The starting design was a 113-residue nanobody directed at a universal stress protein from an unclassified Gilvimarinus, and the modelling could not settle on how it sat against that target. All structures and effects here were computed, by comparing predicted interfaces, and none was measured.

Target sequence: MAGHQKILVALSLGKDDHGALLLKKALELVPAQNIHIVHIEEHPVTGLGDMTGRNHAANEAHIRQQIFPDLSALASHNQIPLDNLHIAFGDPAIEIHATVQKLGCDLLIIGHHNESRFTSLFHTTARDIVNEAATDTLVIRLP

Starting nanobody: QVQLQESGGGLVQPGGSLRLSCAASGTGFKLLYAGWYRQAPGKERELVASISGDGSTKYAESVEGRFTISRDNVKNTLYLQMNSLKPEDTAMYYCRDRVLDSWGQGTQVTVSS

Here is the predicted structure of the unmutated complex.
């Protein structure tokens, strides 16, 4: 059985070093060129319903332009190719699984906070991903 | 939506030079995270050179030292200076924006004696 050859790290960029911790773990397993990063943007892509397809795309384009410099800097610091960077919009569980399938990743790395009882959404998202049988999943406990 | 238009390809002798251009159009868009890719007949598309927002560049090993990627932020144009061209450099060359994941239509470079 071959070891893991393509790893997806799913993260949300912030002021903490949680993304760096997940990437450090991925780098222990495979070379940087085999690591992909997906940033999930949970904000609703807003516009006038069915008539606003262009407004939807314009909002995403704006958000991509705001996010990409930080995502690029994180990747470059870890020698991860720019071609391996992805931004997805929507529900994290849905978009992460879609990205795993699109890229053919054989390992998913996600973070999990031991948050207060008021933050159960992170627990639900990790449970949803683990309950899928599509690929091996490594959950890293974050501080 | 951004539109990318490549130009500057053509037929050149081995050892020659070409300069490719990629003009980006679109309101409010800046071509800051971009690259050049190439595809020879029967082969997969490959990265040739890339440039990031801070000006950092990266090159494929096969072209390092011979090709130079650059960007004019005023004209919103990406360039590839190709020197010491070899027959192996024959390919369709594409410009790609990484932020919006947009591709140009390509420009043909042919290096033959």
């Amino acid at each position: 059985m071959a070891g893991h050859q393509k790893i997806l790290v799913a993260l949300s960029l912030g002021k903490d070093d949680h993304g760096a911790l997940l990437l450090k773990k991925a780098l222990e397993l495979v070379p940087a060129q085999n690591i992909h990063i997906v940033h999930i943007e949970e904000h609703p892509v807003t516009g006038l319903g069915d008539m606003t397809g262009r407004n939807h795309a314009a909002n995403e384009a704006h958000i991509r332009q705001q996010i990409f410099p930080d995502l690029s800097a994180l990747a470059s610091h870890n020698q991860i190719p720019l071609d391996n960077l992805h931004i997805a919009f929507g529900d994290p569980a849905i978009e992460i699984h879609a990205t795993v399938q699109k890229l053919g990743c054989d390992l998913l790395i996600i973070g999990h906070h031991n948050e207060s009882r008021f933050t159960s959404l992170f627990h639900t998202t990790a449970r949803d991903i683990v309950n899928e049988a599509a690929t091996d999943t490594l959950v890293i406990r974050l501080p | 939506q951004v539109q990318l238009q490549e130009s500057g390809g053509g037929l050149v002798q081995p050892g020659g030079s070409l300069r490719l251009s990629c003009a980006a159009s679109g309101t409010g868009f800046k071509l800051l995270y971009a690259g050049w890719y190439r595809q020879a007949p029967g082969k997969e598309r490959e990265l040739v050179a890339s440039i990031s927002g801070d000006g950092s560049t990266k090159y494929a090993e096969s072209v390092e030292g011979r090709f130079t990627i650059s960007r004019d932020n005023v004209k919103n144009t990406l360039y590839l200076q190709m020197n010491s061209l070899k027959p192996e450099d024959t390919a369709m060359y594409y410009c790609r924006d990484r932020v919006l994941d947009s591709w140009g239509q390509g420009t043909q470079v042919t290096v033959s004696s």

Residues are numbered sequentially along each chain, not by an antibody scheme. Each candidate was made from the best design so far, the parent, and compared with it.

## Candidate 1: Arg98Glu

Arg98Glu reversed a charge in the binder's CDR3, where the arginine had no assignable partner. For this variant, the predicted strength of binding shrank. The complex remained unsettled, so no contact explained the loss, and the edit was dropped.

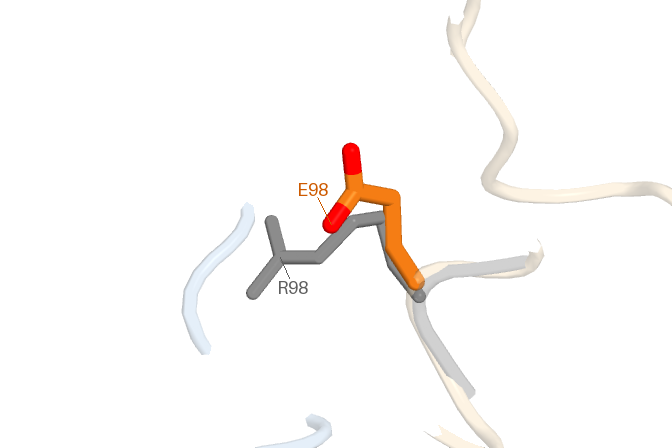
Arg98Glu, with no target residue near enough to draw; close-ups show the old side chain in gray, the new in orange and target residues in blue. The close-ups each come from a single predicted structure, whose polar contacts are dashed; the text counts only contacts that most of the models share.

## Candidate 2: Leu100Ala

Leu100Ala trimmed another CDR3 side chain whose contacts were unknown. Swapping in alanine left a weaker predicted binder. With the placement still uncertain, the cause could not be traced, and leucine stayed.

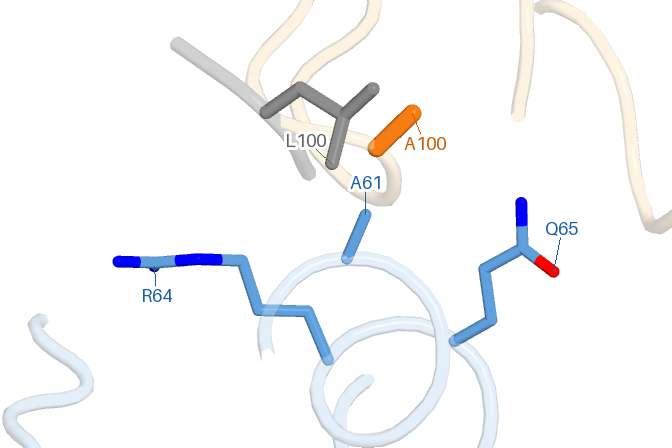
Leu100Ala with target Ala61, Arg64 and Gln65.

## Candidate 3: Phe29Lys

Phe29Lys exchanged a CDR1 ring, also without known partners, for a flexible, charged chain. The edit impaired predicted binding and was discarded. Again there was no reliable docking to interpret.

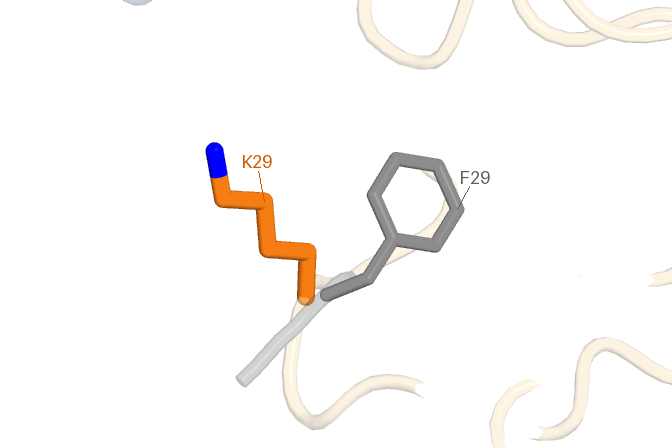
Phe29Lys, with no target residue near enough to draw.

## Candidate 4: Ser52Asp

Ser52Asp put a negative charge in CDR2, replacing a serine with no established contacts. The variant looked like a better binder in the model and became the parent. The nanobody now had a defined position, with Asp52 just grazing target Leu82. So faint a contact did not explain the gain, which may have been indirect.

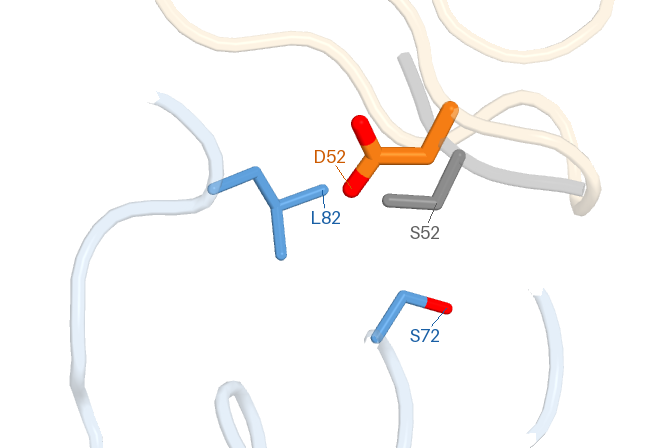
Ser52Asp with target Ser72 and Leu82.

## Candidate 5: Gly28Asn

Gly28Asn added a side chain in CDR1, where the glycine brushed target Gln65. Predicted association was on par with the parent's. Asparagine came no more into play than glycine had, suggesting a position at the rim of the interface, and was not kept.

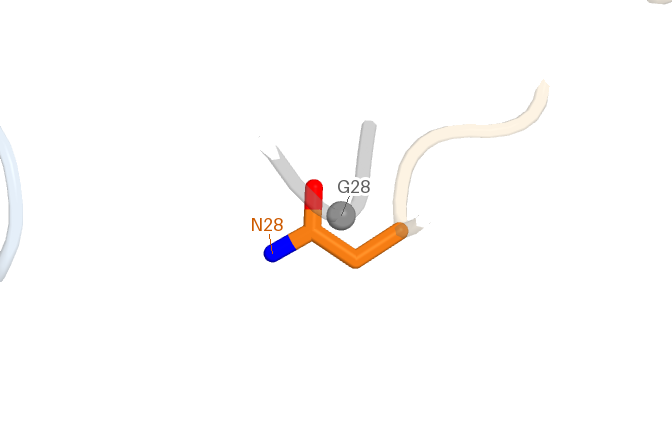
Gly28Asn, with no target residue near enough to draw.

## Candidate 6: Asp52Ile

Asp52Ile put a branched hydrocarbon in place of the aspartate grazing target Leu82. The computed strength of binding fell sharply. The defined docking was lost, so a nearby leucine was evidently no reason to make this position hydrophobic. Aspartate stayed.

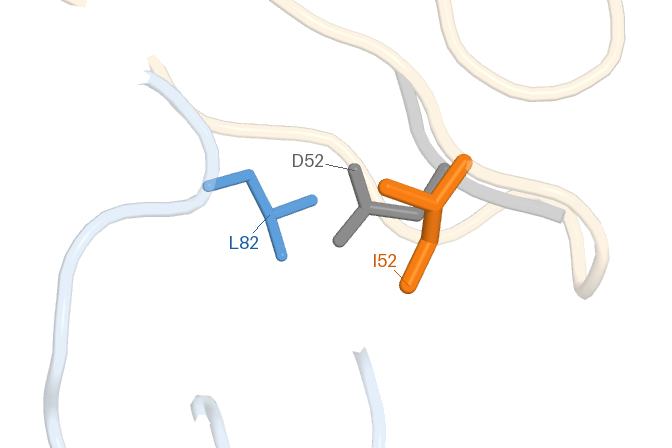
Asp52Ile with target Leu82.

## Candidate 7: Phe29Tyr

Phe29Tyr added a hydroxyl to the CDR1 ring, which lay lightly against target Gln65. The swap left an about equally good predicted binder. Tyrosine made the same glancing contact, so the ring probably mattered more than its tip. Phenylalanine was retained.

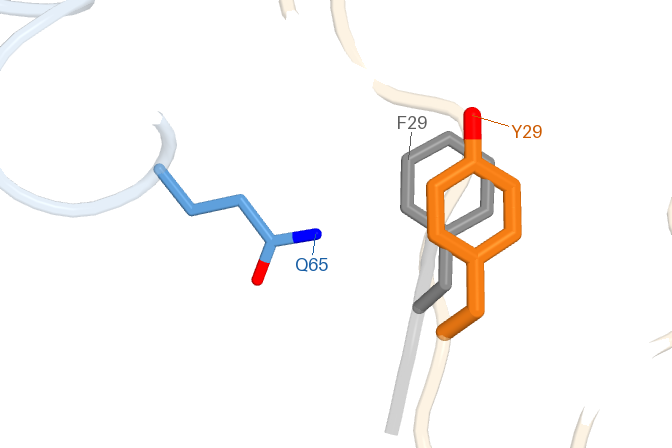
Phe29Tyr with target Gln65.

## Candidate 8: Leu100Gln

Leu100Gln made a CDR3 side chain polar, where leucine rested against Ala61 and Arg64 on a target helix. The edit greatly improved predicted binding and was carried forward. Glutamine kept that packing and hydrogen-bonded to the backbone of Ala61, while binder Phe29 also came to lie against Ala61. Together these may have seated both loops more firmly in this parent.

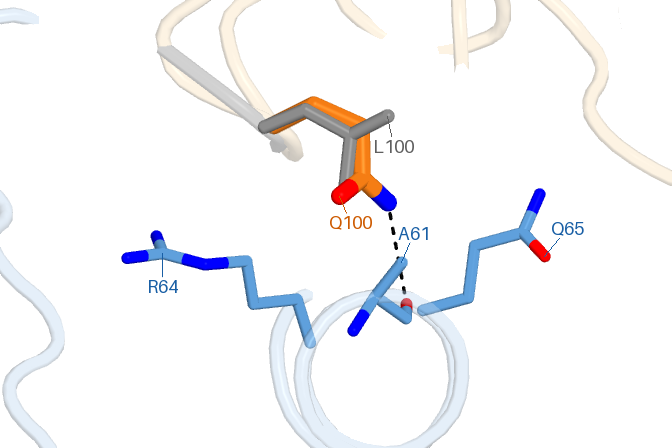
Leu100Gln with target Ala61, Arg64 and Gln65.

## Candidate 9: Asp101Ser

Asp101Ser removed a CDR3 charge that only just reached target Lys102. The variant looked like a worse binder in the prediction. Serine held no lasting contact with the target. A loose attraction between aspartate and lysine may have been lost, although no salt bridge had been seen. Aspartate stayed.

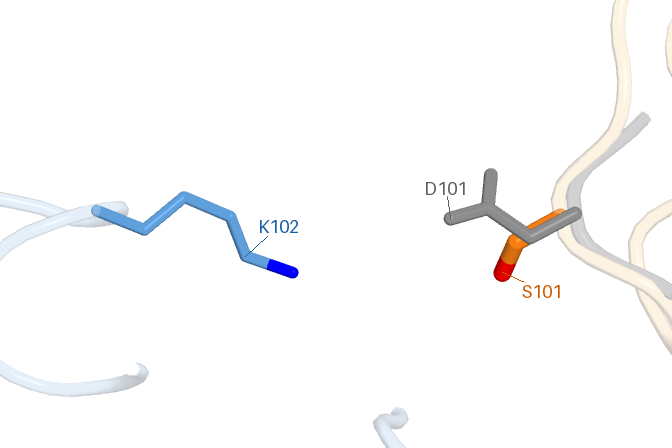
Asp101Ser with target Lys102.

## Candidate 10: Arg98Phe

Arg98Phe replaced a CDR3 arginine that leaned on target Leu82 and formed a salt bridge with target Asp83. Predicted association was favored over the parent's, and the edit was kept. The ring gave up the salt bridge but nestled against both Phe68 and Leu82 of the target, and binder Tyr33 gained contact with target Ser72. Covering this hydrophobic patch was apparently worth more than the ion pair. Glutamate, tried earlier, would have offered neither.

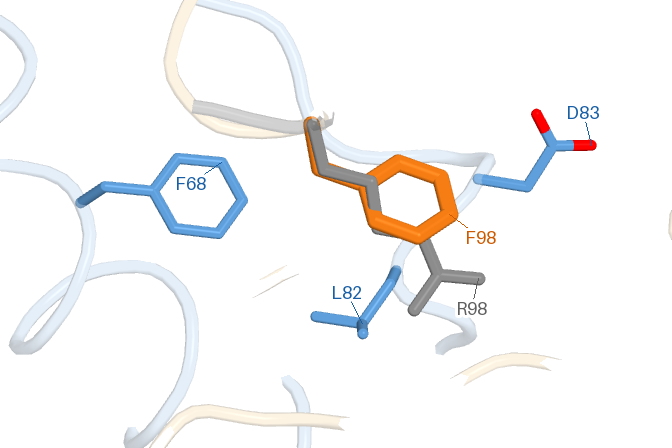
Arg98Phe with target Phe68, Leu82 and Asp83.

## Candidate 11: Lys58Arg

Lys58Arg kept the positive charge at a CDR2 position that skimmed Gln79 in a target loop. The predicted strength of binding persisted, essentially unchanged. Arginine hydrogen-bonded to the backbone of Gln79 and lay against target Pro81, but these contacts brought no benefit, perhaps because water competes well at the edge of an interface. Lysine stayed.

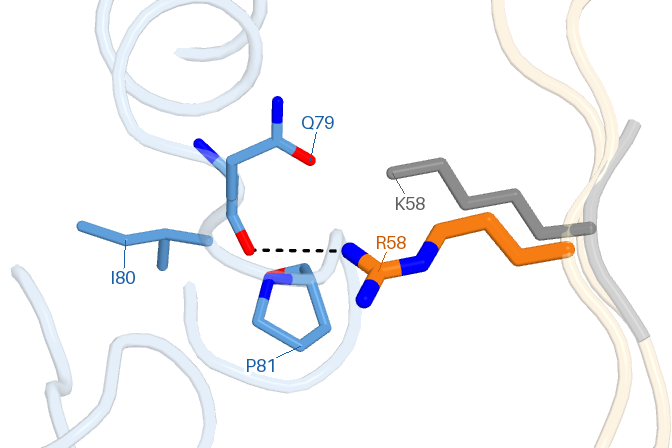
Lys58Arg with target Gln79, Ile80 and Pro81.

## Candidate 12: Tyr33His

Tyr33His shrank a CDR1 ring that spanned Phe68, Pro69 and Ser72 on the target's helical surface. Swapping in histidine left a far weaker predicted binder, and it was rejected. Only the contact with Phe68 survived, suggesting that the smaller, more polar ring could not cover this stretch.

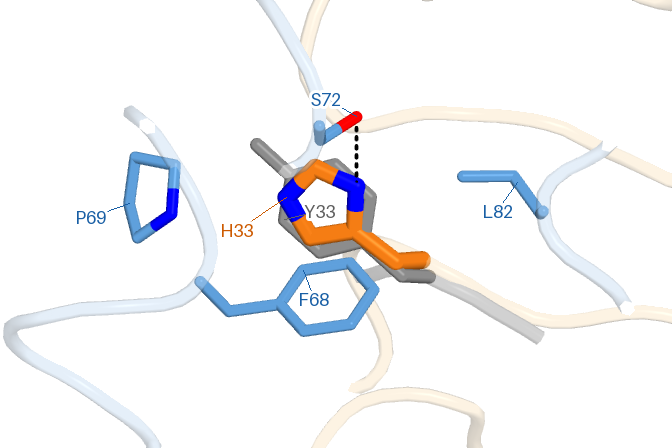
Tyr33His with target Phe68, Pro69, Ser72 and Leu82.

## Candidate 13: Gln100Leu

Gln100Leu restored the original CDR3 residue, removing the glutamine that touched target Ala61 and Arg64 and bonded to the Ala61 backbone. The edit did not appreciably move predicted binding, and glutamine stayed. Leucine kept the packing without the hydrogen bond, so that bond was dispensable here despite glutamine's large earlier gain. The parent had since acquired Phe98, which may have steadied CDR3 enough for either residue to serve.

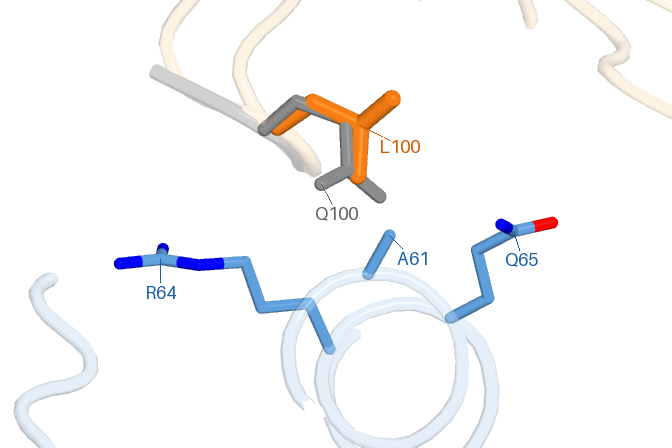
Gln100Leu with target Ala61, Arg64 and Gln65.

## Candidate 14: Phe29Gly

Phe29Gly removed the CDR1 ring that now rested on target Ala61 and Gln65. The variant looked like a far worse binder in the model and was discarded. It no longer docked in any reliable way. With tyrosine tolerated and lysine unfavorable in earlier parents, an aromatic ring seemed to be the anchor, though glycine may also have loosened the loop.

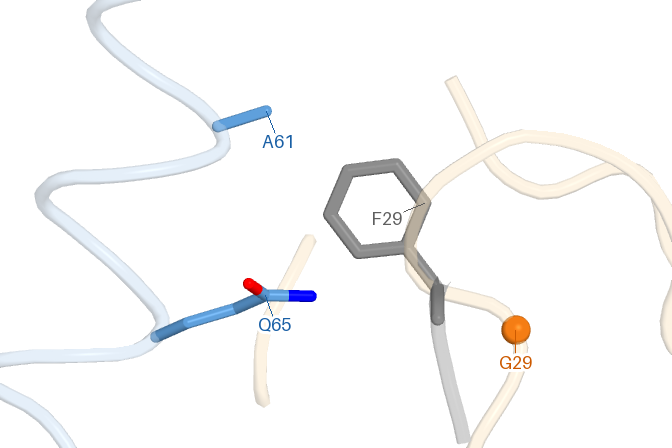
Phe29Gly with target Ala61 and Gln65.

## Candidate 15: Asp52Arg

Asp52Arg put a long, positive side chain in place of the CDR2 aspartate near target Leu82. Predicted association was strongly disfavored relative to the parent, which was retained. The nanobody docked differently, with Arg52 lying against target Glu132 and forming a salt bridge to it. That pairing evidently did not make up for leaving the earlier arrangement. Aspartate had outdone serine, isoleucine and arginine, suggesting a preference for a short acidic side chain that its contacts did not explain.

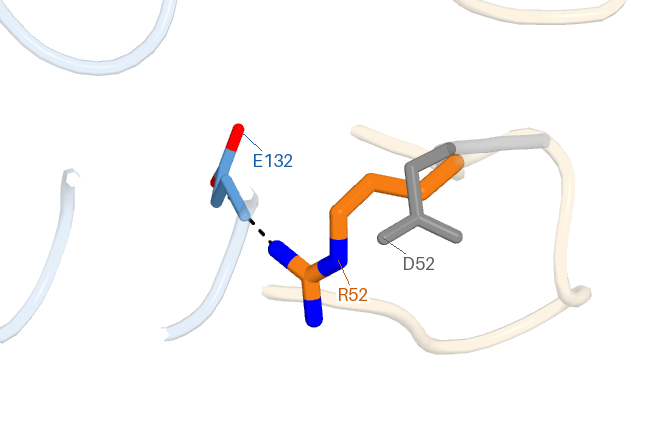
Asp52Arg with target Glu132.

## The final design and what the target wants

The best design was candidate 10, carrying Ser52Asp/Arg98Phe/Leu100Gln. It was predicted to bind far better than the start, with a confidently modelled interface.

Final nanobody: QVQLQESGGGLVQPGGSLRLSCAASGTGFKLLYAGWYRQAPGKERELVASIDGDGSTKYAESVEGRFTISRDNVKNTLYLQMNSLKPEDTAMYYCRDFVQDSWGQGTQVTVSS

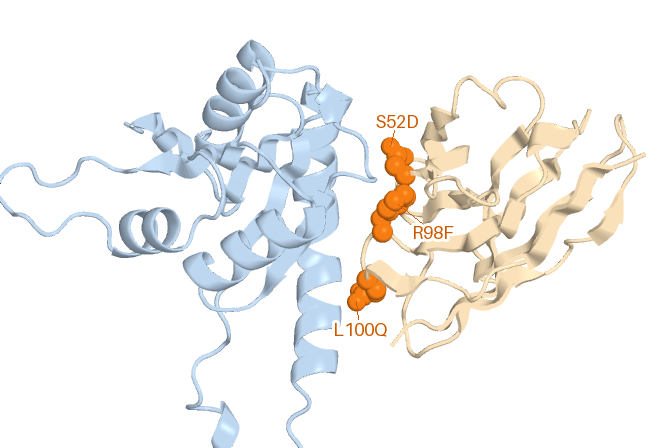
The whole final complex, with the target in pale blue, the binder in pale orange and side chains that differ from the start as orange spheres.

The predictions favored a binder that covers the target's helical face from Ala61 to Ser72 and the neighboring loop at Leu82 and Asp83. Aromatic side chains carried much of this interface: phenylalanine or tyrosine at binder position 29 against Ala61 and Gln65, tyrosine at 33 across Phe68, Pro69 and Ser72, and phenylalanine at 98 against Phe68 and Leu82. At 100, glutamine or, with Phe98 present, leucine suited the surface at Ala61 and Arg64. Aspartate was favored at 52 and 101, although both made only light contact.

Other binder residues contributed in the model but were never varied. Val99 lay against target Arg64, Gln65 and Phe68, with a backbone hydrogen bond to Arg64. Target Asp83 was held by a salt bridge from Arg96 and a hydrogen bond from framework Tyr37.

The predictions argued against losing the ring at 29, shrinking it at 33, placing an acid at 98, cutting 100 back to alanine, neutralizing 101, or putting a hydrophobic or positive side chain at 52. The edits at 28 and 58 gained nothing, and a new hydrogen bond or salt bridge was not in itself a sign of stronger predicted binding.